Designing a minibinder against CopC

How does a small helical protein grip a surface that mixes oily and polar chemistry? Our site, on the copper resistance protein CopC from Mycolicibacterium, sets hydrophobic side chains among asparagines, serines and an arginine, across β-strands and their neighbouring loops. A binder must cover the hydrophobic parts without stranding polar groups that give up their water.

Here is the target, possibly one domain of the full protein: MASTFWTAAAGTAAAHTALVNSDPVEQSSVPVPPTAITLTFNEDINATFANVVLNDSAGRNWISTTPQIQGPTLTVTVGPDQPTNGEYTVGYRVLSADGHPVSGSYTFTIDAGFTENAPTSPPTGSTAPT

And here is our starting binder, whose 66 residues meet it with two helices: SSSEAKYKKVQKNVNRQLIERIKKQIAALKKAAKEDDGDADKLEAKIELLIAQLDDLQDENDKLAQ

Predicted complex (target, then binder):
């Protein structure tokens, strides 16, 4: 019925620490495979106890590095392999600064239709910057 | 519904992956605690918190398995 609607003043807002922003955005479709996942929470996150995975539809995790945390923001490098097209699930488990676990998941889709799928040679002319 | 079942399957796999990463962190901290001259108590405290995270994730997966 009532689990923990606390309630105890503004000081207990940490009881529902939540993800407030992500890059890629939750449930979005992105045209470029991301090289990093960024999560922003409504409160500071404990740097020691943050973990993130990036799973494809086959259940393979595409993150092998440790997240870096700055205040409420968590960033983790994707790779070392570049994710392919498809639907991905970001799963996270963090501790808020006051020690409460916060976990969740969301999806996004990689739809990189402007990539190596075009079997053309590099363009000839002066458009090759490197 | 079938969408809920798909969600639970995906979430259980996410949690298994998180558990694997946390287990690796615990192993690394245990190794460091054996080699550390001055911070063993801090490392053991971190390990204890990570074990609590494992327990939470395993319990969550048990609930998802119904």
């Amino acid at each position: 019925m009532a689990s923990t609607f606390w309630t105890a003043a503004a000081g207990t807002a940490a009881a529902h620490t939540a993800l407030v922003n992500s890059d890629p955005v939750e449930q979005s479709s992105v045209p470029v495979p991301p090289t990093a996942i960024t999560l922003t929470f409504n409160e500071d996150i404990n740097a020691t106890f943050a973990n993130v995975v990036l799973n494809d539809s086959a259940g393979r995790n595409w993150i092998s590095t440790t997240p870096q945390i700055q205040g409420p923001t968590l960033t983790v490098t994707v790779g070392p392999d570049q994710p392919t097209n498809g639907e991905y699930t970001v799963g996270y488990r963090v501790l808020s600064a006051d020690g409460h676990p916060v976990s969740g998941s969301y999806t996004f889709t990689i739809d990189a239709g402007f990539t190596e799928n075009a079997p053309t040679s590099p363009p000839t002319g002066s458009t090759a910057p490197t | 519904s079938s969408s809920e079942a798909k969600y639970k399957k995906v979430q259980k796999n996410v949690n298994r992956q998180l558990i694997e990463r946390i287990k690796k962190q615990i192993a690394a901290l245990k190794k460091a605690a054996k080699e550390d001259d001055g911070d063993a108590d801090k490392l053991e405290a971190k390990i204890e918190l990570l074990i609590a995270q494992l327990d939470d994730l395993q319990d969550e997966n048990d609930k998802l398995a119904q």

Every structure and every effect on binding here is computed, not measured. Each candidate is built from the best design so far and compared with it.

1. We begin with N13Q in the binder's first helix, where asparagine hydrogen-bonds to the backbone of target G59. Should we adopt it, the target is predicted to be held more tightly. The binder shifts, and Q13 packs against target V53 and hydrogen-bonds to N55. Its extra methylene plausibly brings both within reach. We keep this replacement.

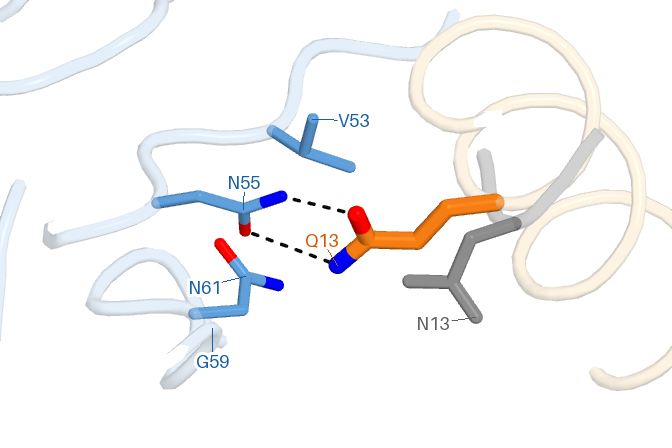
N13Q near target V53, N55 and G59, with the old binder overlaid on the new pose, the old side chain gray, the new orange and target residues blue. Only one of the repeated predictions is pictured each time, with dashes for its possible hydrogen bonds; the discussion ignores those that don't recur across predictions.

2. Next come Q17H and R21Y, both in the first helix. Q17 grazes target N51, V53 and N61, while R21 hydrogen-bonds to N51 and the A50 backbone and rests against T66. In the model, this candidate seems to bind less strongly. The pose moves, H17 meets target V53 and N61, and Y21 only packs against N51. Losing arginine's hydrogen bonds may matter, but we cannot separate the replacements.

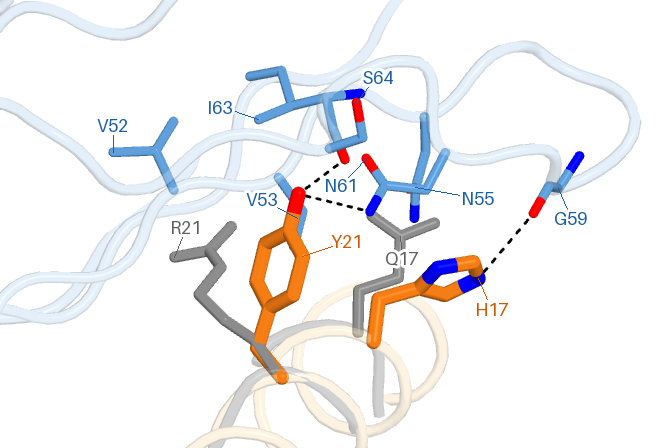
Q17H and R21Y near target V53, N61 and I63, with the old binder overlaid on the new pose.

3. Now we pair K6E with L50I. In the first helix, K6 brushes target T89 and T107; in the second, L50 lies against target F49. Together they probably improve predicted binding. E6 has no lasting contact and I50 only skims F49, but binder L18 and I22 gain target A50 and T48. Better seating against that loop may explain it, though neither replacement can claim the credit. Both go forward.

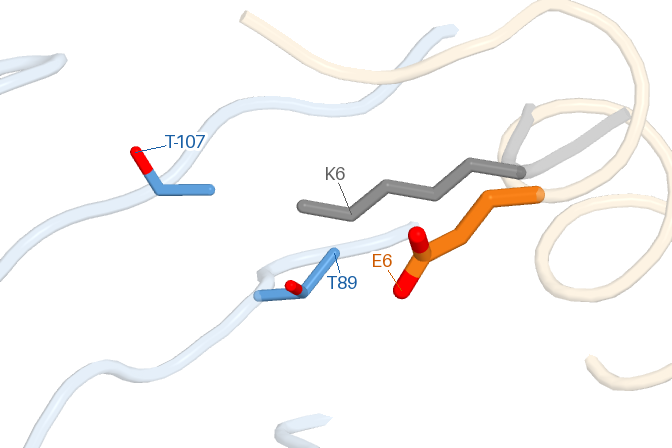
K6E beside target T89 and T107.

4. L57Q changes a second-helix leucine that lies against target R93. With this replacement, we expect a much weaker hold. Glutamine still packs against R93 and even adds a hydrogen bond. Arginine has a hydrocarbon stem, however, and leucine likely covers it without the cost of burying an amide.

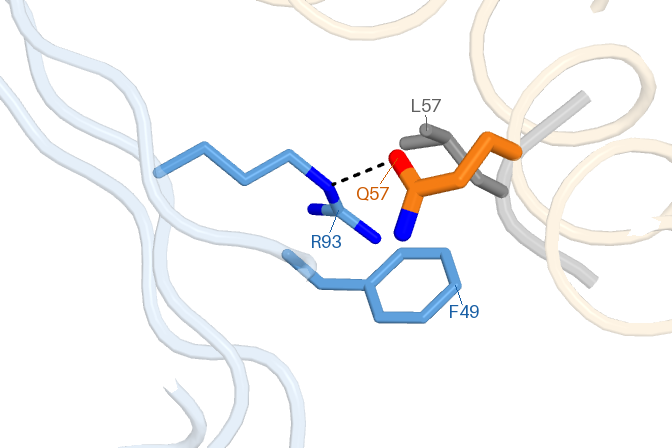
L57Q with target F49 and R93.

5. Consider V14S with L54K. Binder V14 nestles among target N51, V53, G91, Y92 and R93, while L54, in the second helix, grazes F49. This candidate appears to bind far less strongly in the prediction. The binder shifts, S14 makes only glancing contacts, and K54 makes no steady ones. Losing valine's snug fit is a plausible cause, though the lysine may contribute.

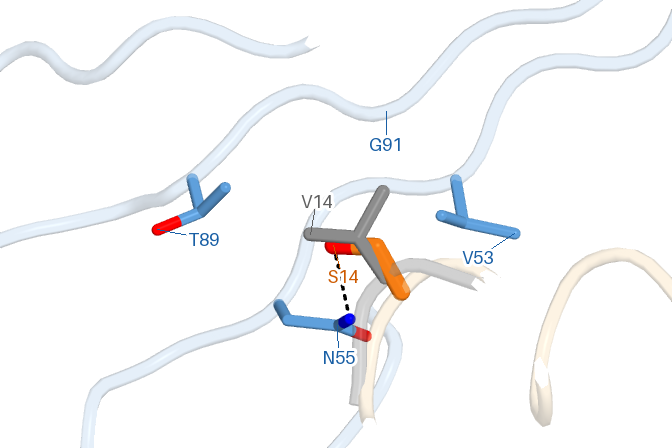
V14S near target V53, T89 and G91, with the old binder overlaid on the new pose.

6. Q53F replaces a second-helix glutamine that rests on target F49. It probably impairs computed binding severely. The ring reaches both F49 and L95 of the target, but binder L18 and I22 lose target A50 and T48. Its bulk may unseat the neighbouring helix.

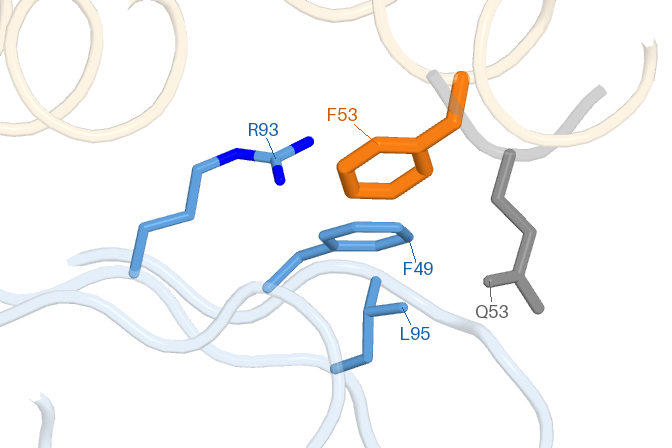
Q53F with target F49, R93 and L95.

7. We turn to Q17E, where the binder's glutamine now hydrogen-bonds to target N51. Should we make it, the target is predicted to be held about equally tightly. Glutamate bonds to both N51 and N61, perhaps gaining only enough to pay for desolvating its charge. Q17 stays.

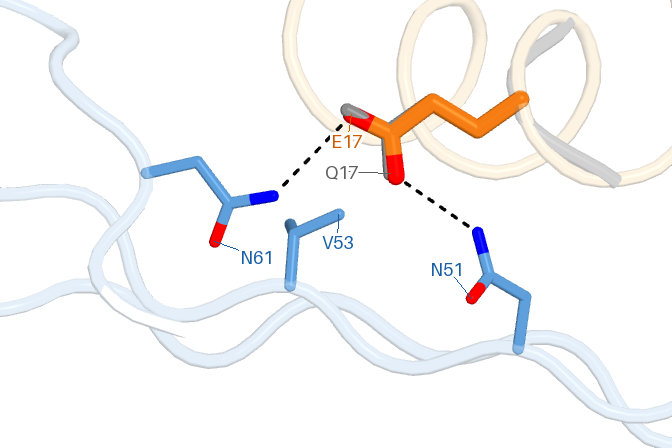
Q17E with target N51, V53 and N61.

8. L49F alters a second-helix leucine with no lasting target contact. The modelled candidate seems to bind about as strongly as the best design so far. The new ring meets the target's own F49, and binder I50 and Q53 gain contacts, but I22 loses target T48. These changes may cancel, and we retain leucine.

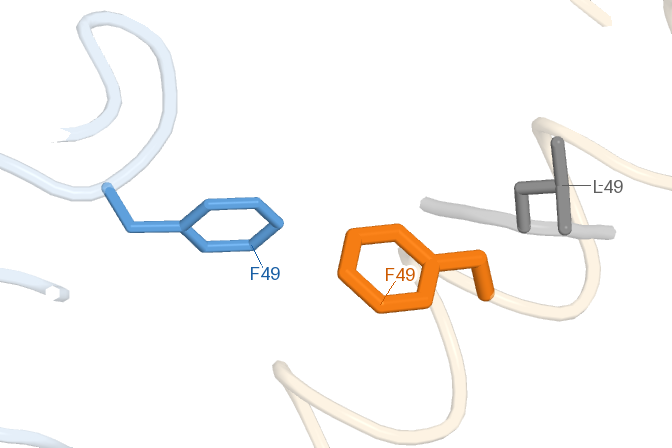
Binder L49F beside target F49.

9. With L57N we return to the leucine against target R93. This probably causes a large drop in predicted binding. Like glutamine, asparagine packs against R93 and hydrogen-bonds to it, while binder L18 and I22 lose target A50 and T48. Both results suggest that hydrophobic cover matters more here than a hydrogen bond.

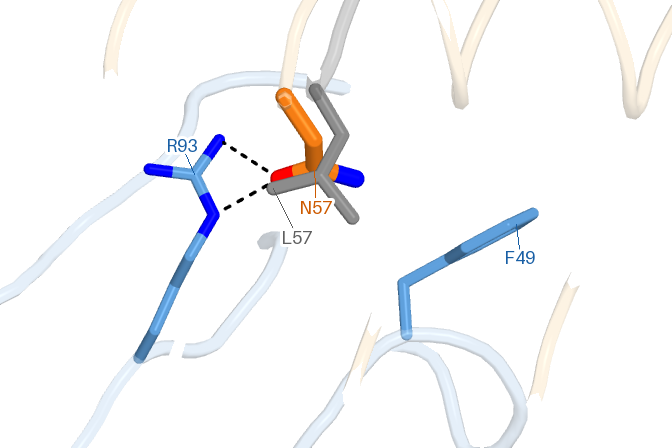
L57N with target F49 and R93.

10. Now take Q11I with L57D. In the first helix, Q11 hydrogen-bonds to the backbone of target G104, and L57 still covers R93. Should both be adopted, the expected hold is far weaker. No reliable pose emerges, so we cannot describe new contacts. Another polar residue at 57 fits the earlier losses, but the part played by Q11I is unknown.

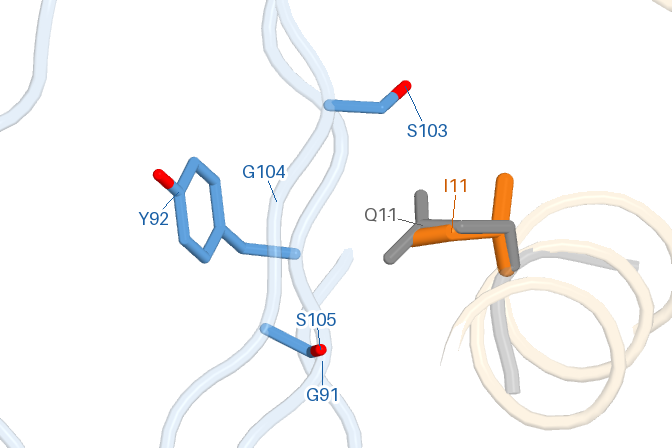
Q11I near target S103, G104 and S105.

11. Q13I replaces the glutamine touching target V53 and N55. This candidate seems, by calculation, to bind less strongly. Isoleucine preserves the packing on V53 but cannot hydrogen-bond to N55, which suggests that hydrophobic contact alone is insufficient here.

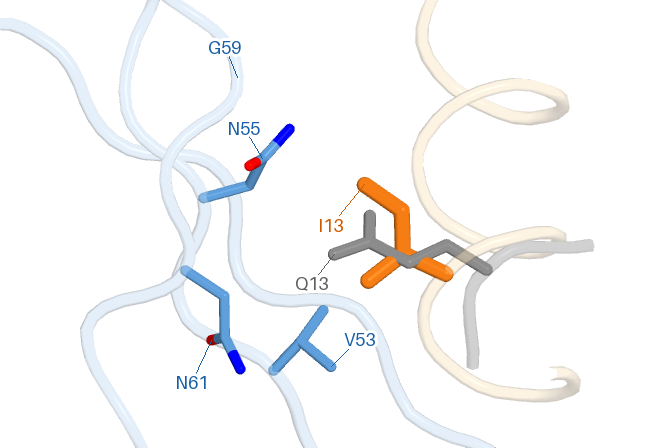
Q13I with target V53 and N55.

12. I22Y changes a first-helix isoleucine that sits against target T48 and F49. It probably impairs modelled binding. Tyrosine packs against target F49, N51 and R93 and hydrogen-bonds to the F49 and R93 backbones. Yet the pose shifts, and binder Y7 and Q13 lose their packing. Accommodating the ring apparently costs more than it returns.

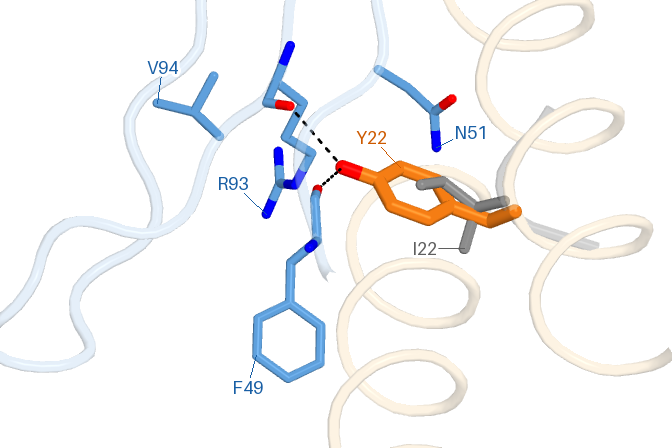
I22Y near target F49, N51 and R93, with the old binder overlaid on the new pose.

13. Q13E puts a charge on the side chain spanning target V53 and N55. If we adopt it, the predicted hold is weaker. Both contacts survive, although binder L18 loses target A50. These contacts offer little explanation; perhaps a carboxylate is harder to bury beside valine than a neutral amide.

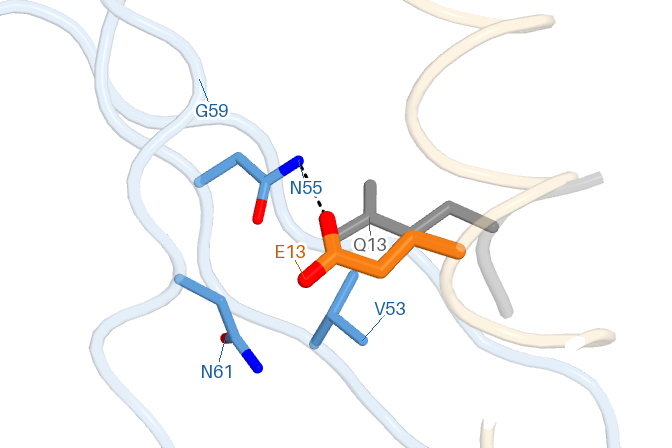
Q13E with target V53 and N55.

14. L54F enlarges the binder leucine that just reaches target F49. The candidate seems to bind less strongly in the model. Phenylalanine makes no closer contact, and the changes elsewhere match those seen with L49F, so the contacts leave this loss unexplained.

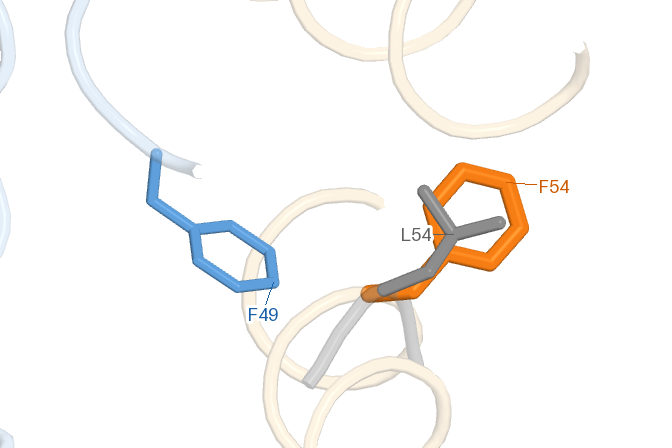
L54F beside target F49.

15. Q25L replaces a first-helix glutamine that skims target T48. It probably improves predicted binding. Leucine also only skims T48, while binder I50 gains target F49 and binder Q53 gains L95. Those gains also appeared with L49F and L54F, but this time binder I22 keeps target T48. Leucine may steady the helices, though that is conjecture. We carry it forward.

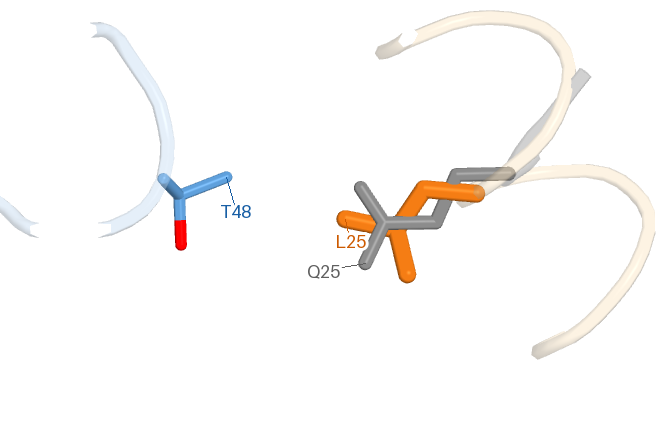
Q25L beside target T48.

16. V10I lengthens a first-helix valine lightly touching target V53, N55, T89 and G91. Should we make it, the target is expected to be held about as tightly. Isoleucine settles against T89, but this contact apparently adds little. Valine stays.

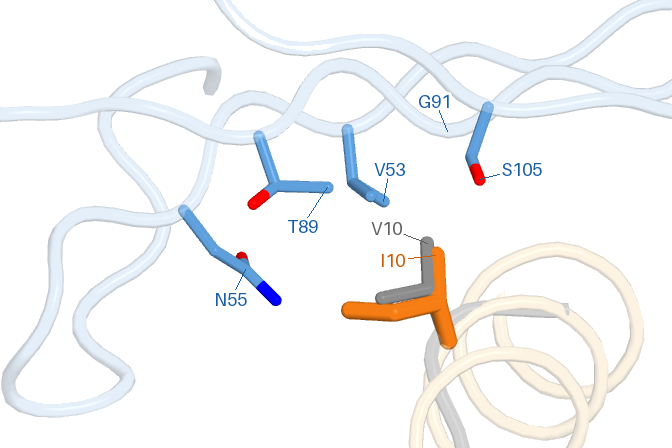
V10I with target V53, N55, T89 and G91.

17. We combine Q11R and E60I. Binder Q11 hydrogen-bonds to target S103 and the G104 backbone, and E60, in the second helix, forms a salt bridge with R93. The candidate appears to bind far less strongly in the prediction, which yields no trustworthy pose. Disturbing two polar anchors could explain that, but we cannot apportion the loss.

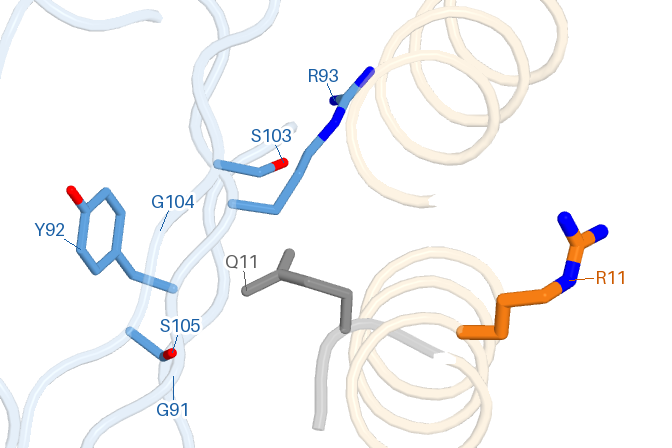
Q11R near target S103, G104 and S105, with the candidate overlaid on the earlier pose.

18. I22T puts a smaller, polar side chain in place of the isoleucine against target T48 and F49. It probably impairs computed binding. Threonine only grazes F49. Taken with the tyrosine result, this suggests a space suited to a medium-sized hydrophobic residue.

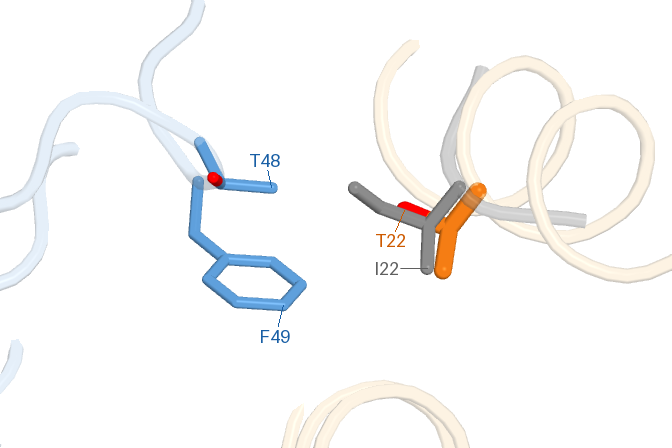
I22T with target T48 and F49.

19. We revisit Q17E, now with L25 present and Q17 still bonded to target N51. Should it be adopted, the predicted hold is about equally tight. Glutamate again adds a bond to target N61, with its benefit perhaps offset by desolvation. We keep glutamine.

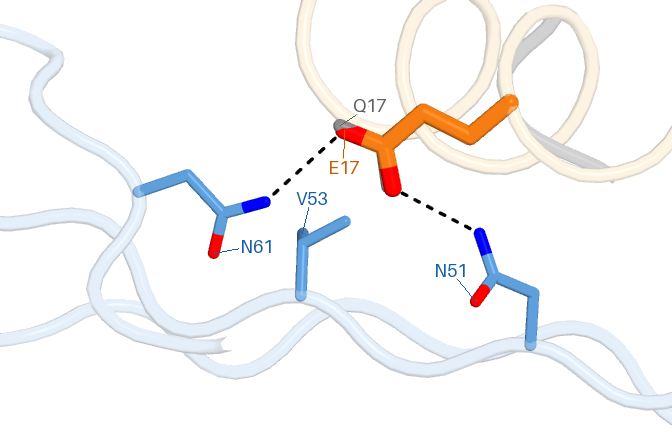
Q17E among target N51, V53 and N61.

The best design overall is candidate 15, carrying K6E, N13Q, Q25L and L50I. It has a confidently modelled interface and is predicted to bind far better than the start.

Its sequence is: SSSEAEYKKVQKQVNRQLIERIKKLIAALKKAAKEDDGDADKLEAKIELIIAQLDDLQDENDKLAQ

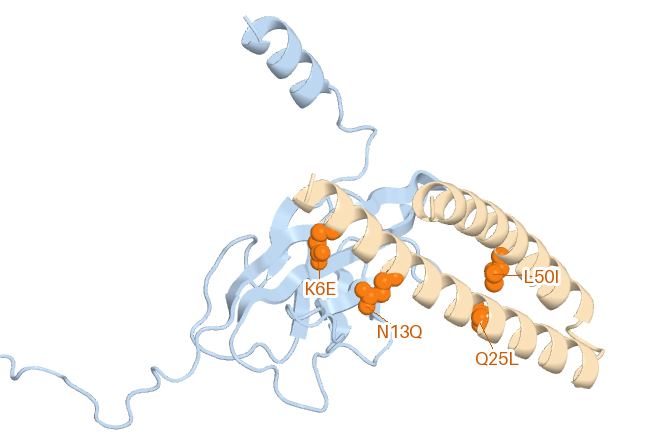
The final complex, with the target pale blue, the binder pale orange and side chains that differ from the start as orange spheres.

So what does this target want? The predictions favor aliphatic side chains of moderate size: binder L57 over target R93, and I22 against the T48–F49 loop. Binder L18, I50 and Q53 also gather around target F49, and leucine is preferred to glutamine at binder position 25. Binder V14 fills the patch around target V53 and G91, though its importance is never tested alone.

Among polar contacts, the predictions favor a long, neutral amide at binder position 13, spanning target V53 and N55, while position 17 accepts glutamine or glutamate. Binder Q11 bonding to target S103 and G104, R21 to A50 and N51, and E60 to R93 look worth preserving, although that evidence comes from paired replacements.

They disfavor polar residues at binder position 57, shrinking 22 to threonine, and aromatic rings at 22, 53 or 54. In these models, a new contact is worth little if it sacrifices hydrophobic cover or unsettles the rest of the interface.